# Mutations in a minibinder against bacteriohemerythrin

The target was bacteriohemerythrin from *Clostridium acetobutylicum*.

Target sequence: MFVWKDEFELGIDKIDNEHRKLFEIANKGYELLKNEFYVDKYDKIMDIIVELKEYAEFHFSEEEDYLASIGYKKLFTHKLEHDSFIKKVESFNIKEIDYDQDKYIQEMLDFVVTWIKEHILEKDREYID

Starting binder sequence: NLSPARQELARRLERIIAFLVRQLAAYQARAANGEDTAEVQRNISAAESMLFRRHERLRRARQ

All structures and binding outcomes described here were predicted computationally, and none was measured.

## F19->M and A47->I

With F19->M and A47->I, predicted binding was essentially unchanged. In binder helix 1, F19 had rested against target A68, G71 and L75, whereas M19 met D65, A68 and S69. In helix 2, position 47 exchanged target F76 for L75. The binder shifted, and its L20 and Q23 lost contact with target F76. Gains and losses apparently balanced, and the starting design remained the parent sequence.

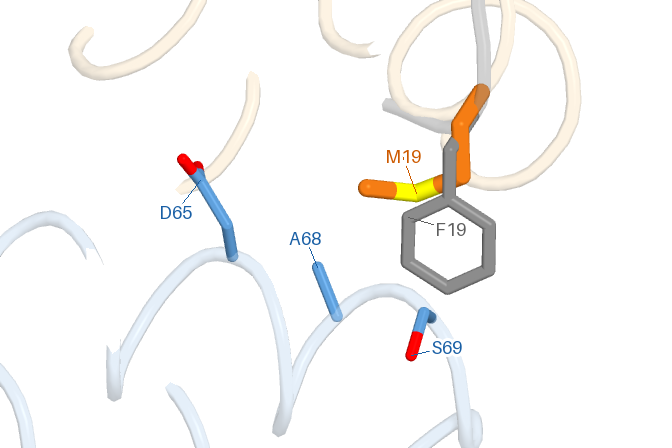
F19->M near target D65, A68 and S69, with the old binder overlaid on the new pose (old side chain gray, new orange, target residues blue). These views use one predicted model apiece and draw its polar contacts as dashes; a bond that most other predictions lack is treated as absent in the text.

## Y27->E, Q41->R and N43->H

The combination of Y27->E, Q41->R and N43->H was expected to enhance affinity greatly. Binder E27 (helix 1) and H43 (helix 2) kept their predecessors' contacts with target F76, and H43 added a hydrogen bond to target T77. Position 41 had no persistent contact before or after. A histidine ring can both lie against an aromatic group and bond to a hydroxyl, which may explain the gain, although no mutation was tested alone. This candidate became the parent sequence.

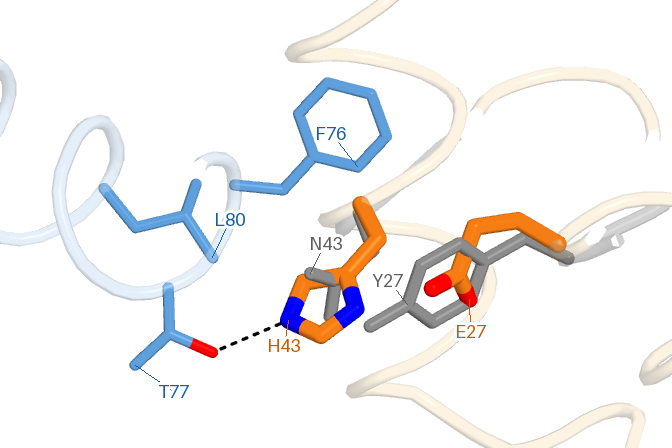
N43->H and Y27->E with target F76, T77 and L80.

## R12->L, A47->W and R54->Y

Predicted binding was sharply reduced by R12->L, A47->W and R54->Y, and the binder could not be placed reliably. In the parent sequence, R54 on helix 2 hydrogen-bonded to target S61 and formed salt bridges with E64 and D65, while R12 on helix 1 grazed target D65. Removing positive charge from this acidic patch may have been costly, as may forcing tryptophan into the space beside target F76. The mutations were discarded.

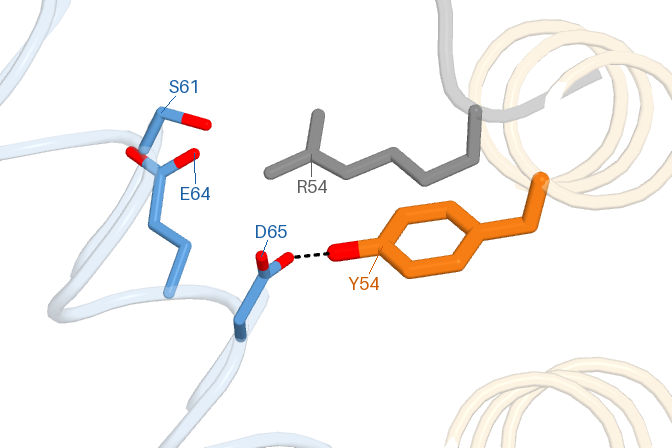
R54->Y with target S61, E64 and D65.

## Q23->R and A47->G

Q23->R and A47->G left predicted binding about the same. In helix 1, the longer R23 retained contact with target F76 and hydrogen-bonded to the backbone of target K73. Binder G47, lacking a side chain, only brushed F76. Elsewhere, binder M50 gained contact with target E64, but binder R54 lost its salt bridge to that residue and L20 parted from target F76. These changes seemed to cancel, and the parent sequence was kept.

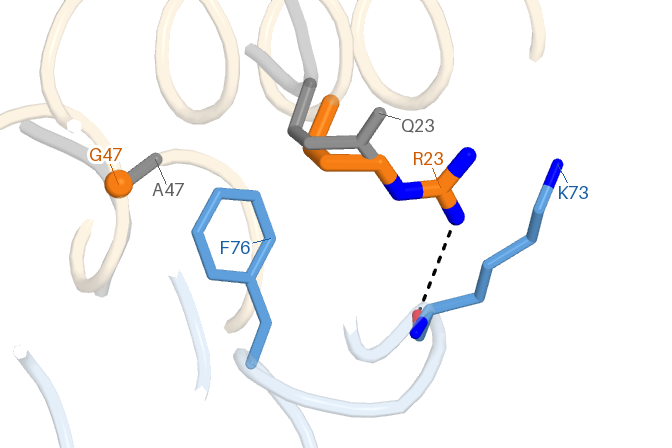
Q23->R and A47->G with target K73 and F76.

## L9->E and R62->L

A slight improvement in predicted binding followed L9->E in helix 1 and R62->L in helix 2. Neither position touched the target consistently, before or after, so direct contacts did not explain the result. Binder R12 did gain a salt bridge with target D65, possibly an indirect effect. Both mutations were carried forward.

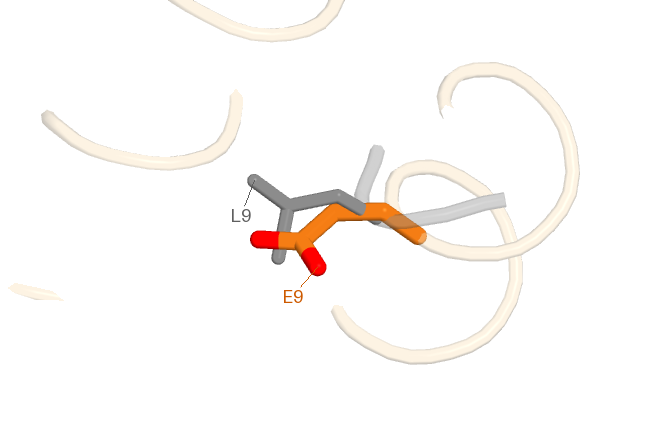
L9->E, with no target residue near enough to be shown.

## E27->F, A47->F and S49->E

The candidate carrying E27->F, A47->F and S49->E was expected to reduce affinity substantially. Binder position 27 lost contact with target F76, as did L20 and Q23, and F47 only skimmed target L75 and F76. Its ring may have been too large for a site that had held alanine. Binder E49 formed a salt bridge with target K79 but also approached the like-charged target D83. The candidate was set aside.

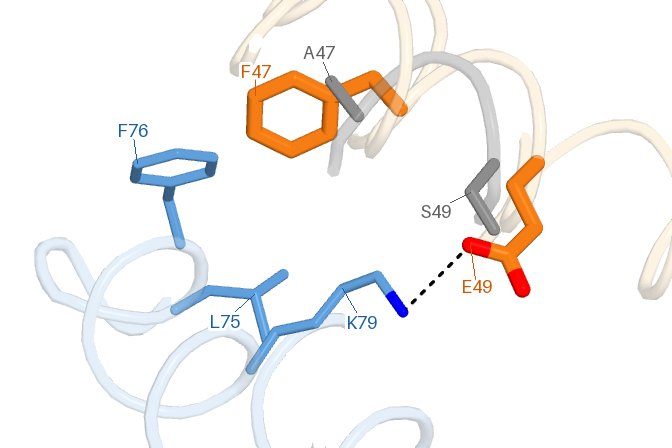
A47->F and S49->E with target L75, F76 and K79.

## R12->Y, I16->Y and F19->V

Together, R12->Y, I16->Y and F19->V greatly reduced predicted binding and left the binder's placement uncertain. These helix 1 residues had supplied a salt bridge to target D65 (R12), packing against D65 and A68 (I16), and cover for A68, G71 and L75 (F19). Lost charge, added bulk at 16 and shorter reach at 19 were all plausible causes. The parent sequence was retained.

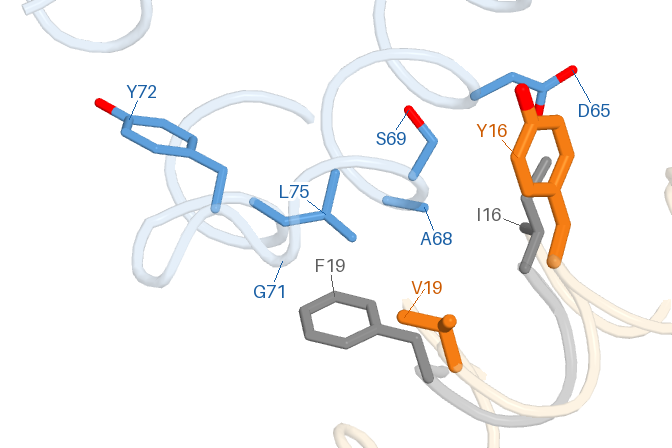
F19->V and I16->Y with target D65, A68, S69, G71, Y72 and L75.

## A46->S and R57->Q

Predicted binding was much reduced with A46->S and R57->Q, both in helix 2. Binder S46 lay against target K79 as alanine had, but neutral Q57 gave up the salt bridge to target D65. Binder R54 also lost its links to target E64 and the S61 backbone. Weaker pairing with the acidic patch seemed the likelier cause, though a cost from the polar serine could not be excluded. Neither mutation was kept.

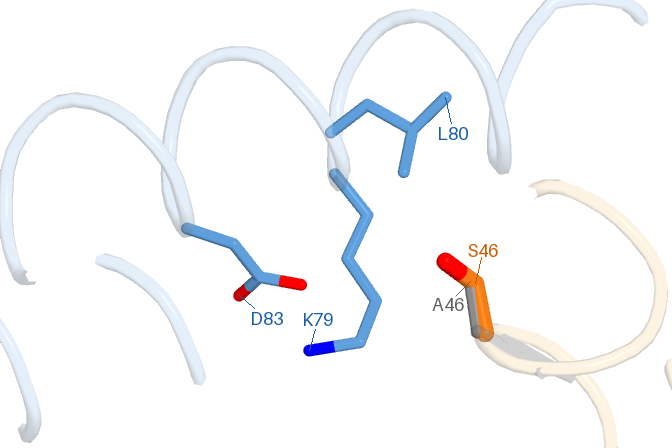
A46->S with target K79, L80 and D83.

## Q23->R, A47->G and S49->D

Q23->R, A47->G and S49->D were expected to enhance affinity slightly. Binder R23 again bonded to the target K73 backbone, and G47 again had little contact with target F76. Where S49 had hardly reached target K79, D49 packed against it and formed a salt bridge. Because the first two mutations had been neutral together, this charge pair probably supplied the gain, although the earlier test lacked E9 and L62. The candidate became the parent sequence.

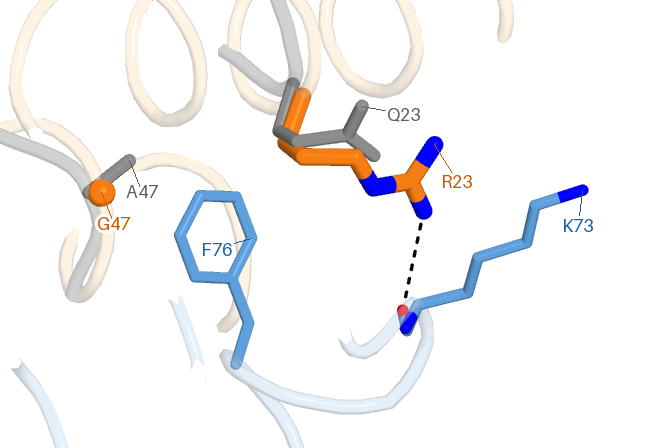
Q23->R and A47->G beside target K73 and F76.

## L20->V, E27->F and D49->E

After L20->V, E27->F and D49->E, predicted binding was strongly reduced, and no dependable complex emerged. Binder L20 had lightly touched target L75 and F76, E27 had leaned on F76, and D49 had paired with target K79. Both candidates containing F27 and E49 fared poorly, suggesting that at least one was unsuitable, but their effects were not separated. The parent sequence stood.

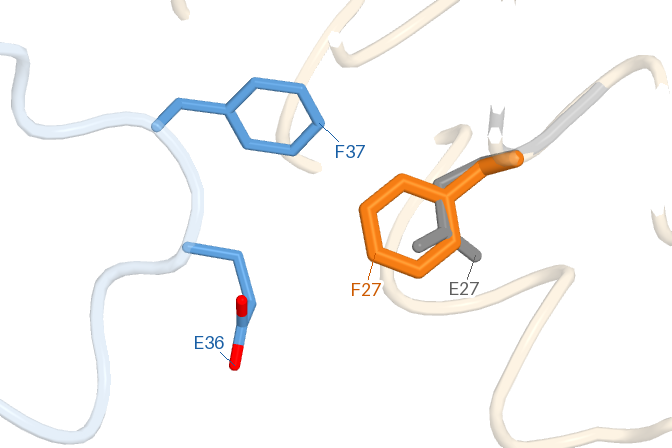
E27->F with target E36 and F37, the old binder overlaid on the new pose.

## R54->Y and R57->Q

The pair R54->Y and R57->Q markedly reduced predicted binding, leaving no trustworthy binding position. Both binder arginines had formed salt bridges with target D65, and R54 had also engaged target S61 and E64. Tyrosine and glutamine can donate hydrogen bonds but are uncharged, so the result suggested that this patch favored long, positive side chains. The mutations were dropped.

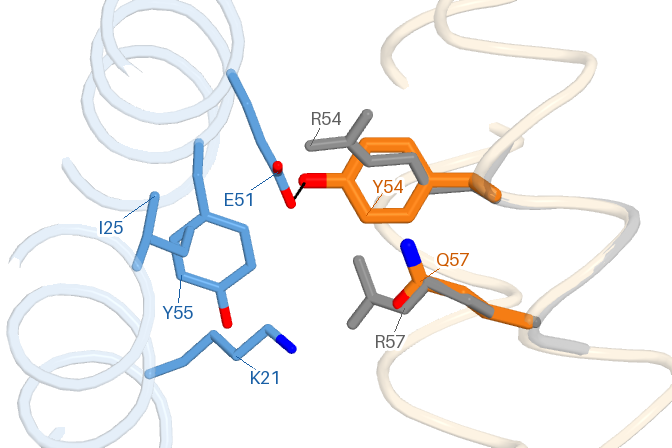
R54->Y and R57->Q with target K21, I25, E51 and Y55, the old binder overlaid on the new pose.

## R12->N, R42->V and H43->K

A large reduction in affinity was predicted for R12->N, R42->V and H43->K, and the complex could not be modelled with confidence. Binder R12 had paired with target D65, R42 on helix 2 had lain along target L80, and H43 had engaged target F76 and T77. The shorter residues at 12 and 42, or the missing ring at 43, could have been responsible. The candidate was not adopted.

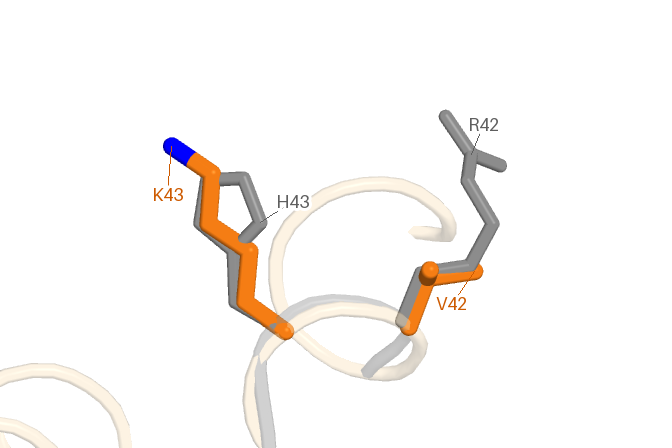
H43->K and R42->V, the old binder overlaid on the new pose, with no target residue near enough to be shown.

## R12->H and R42->Y

Predicted binding was roughly unchanged by R12->H and R42->Y. Binder H12 lost the salt bridge and only grazed target D65 and S69, while Y42 preserved packing against target L80. Binder L20 and A46 gained contact with target F76, perhaps in compensation. The charge at position 12 thus appeared dispensable here. The parent sequence was kept.

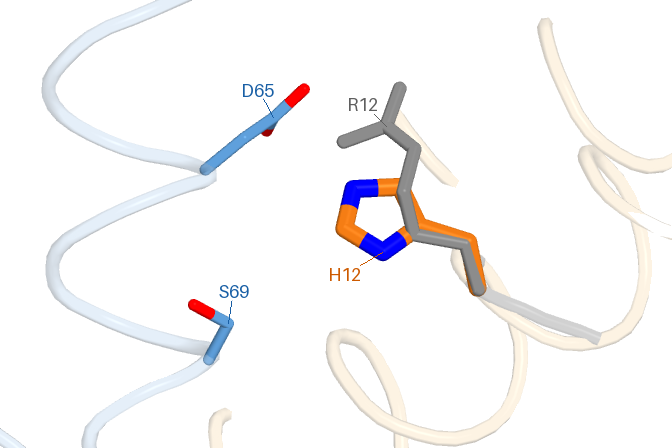
R12->H with target D65 and S69.

## I16->R, R42->D and R57->N

I16->R, R42->D and R57->N were expected to reduce affinity considerably. Binder R16 replaced isoleucine's packing with a hydrogen bond to the target D65 backbone and contact with S69, and binder D42 still met target L80. However, N57 made no lasting contact, and target D65 lost its salt bridges to binder positions 12 and 57. This again pointed to the acidic patch without isolating it. None of the mutations was retained.

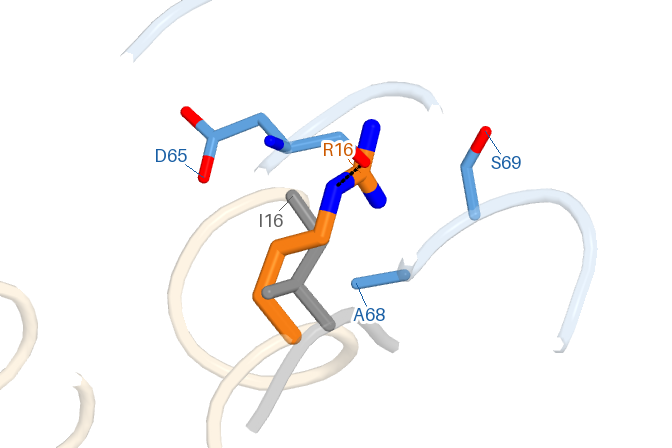
I16->R with target D65, A68 and S69.

## H43->W and R54->N

With H43->W and R54->N, predicted binding was greatly reduced. Binder W43 reproduced histidine's contact with target F76 and hydrogen bond to T77. The short, neutral N54 offered only a hydrogen bond to target D65 in place of arginine's network, and binder R12 lost its salt bridge. Position 54 was therefore the more probable cause, although tryptophan's bulk may have contributed. The parent sequence stayed in place.

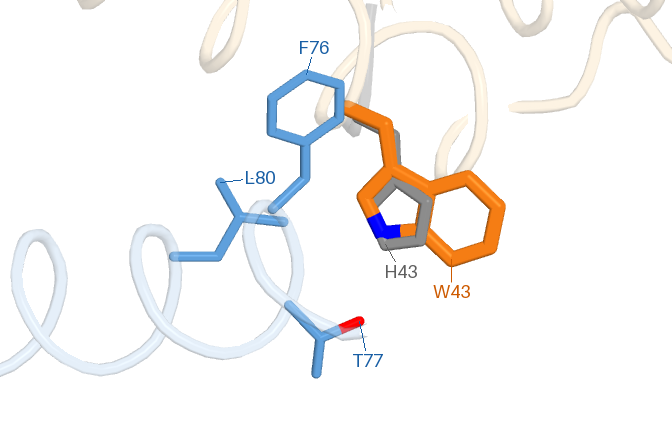
H43->W with target F76, T77 and L80.

## Final design and target preferences

The best design carried L9->E, Q23->R, Y27->E, Q41->R, N43->H, A47->G, S49->D and R62->L. Its interface was modelled confidently, and its predicted binding was greatly improved over the start.

Final binder sequence: NLSPARQEEARRLERIIAFLVRRLAAEQARAANGEDTAEVRRHISAGEDMLFRRHERLRRALQ

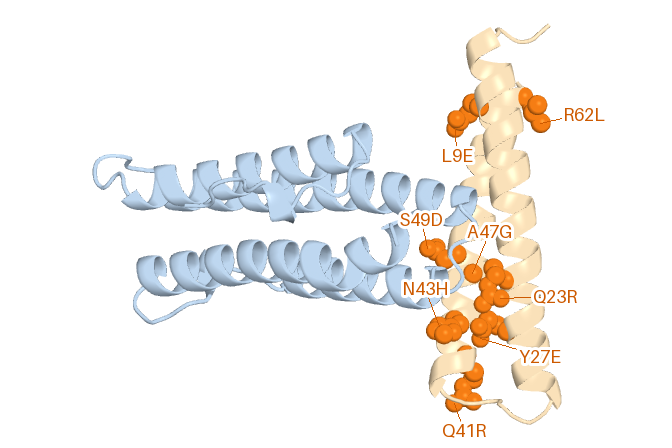
The final complex, with the target pale blue, the binder pale orange and side chains that differ from the start as orange spheres.

The predictions favored arginines at binder positions 54 and 57, facing the target's acidic E64 and D65 patch; every candidate that replaced either fared far worse, though always with other mutations. Around target F76, they favored side chains combining packing with polarity: binder H43 bonded to target T77, R23 bonded to the target K73 backbone, and E27 lay alongside. Binder D49 appeared to add a small benefit opposite target K79.

Nonpolar binder residues I16, F19, A46 and M50 covered the target surface around A68, L75, F76 and L80, although their individual contributions were not tested. Positions 12 and 42 tolerated histidine and tyrosine, respectively. The predictions argued against neutral residues at 54 and 57 and, less certainly, against large aromatic residues at 47 and the combination of F27 with E49.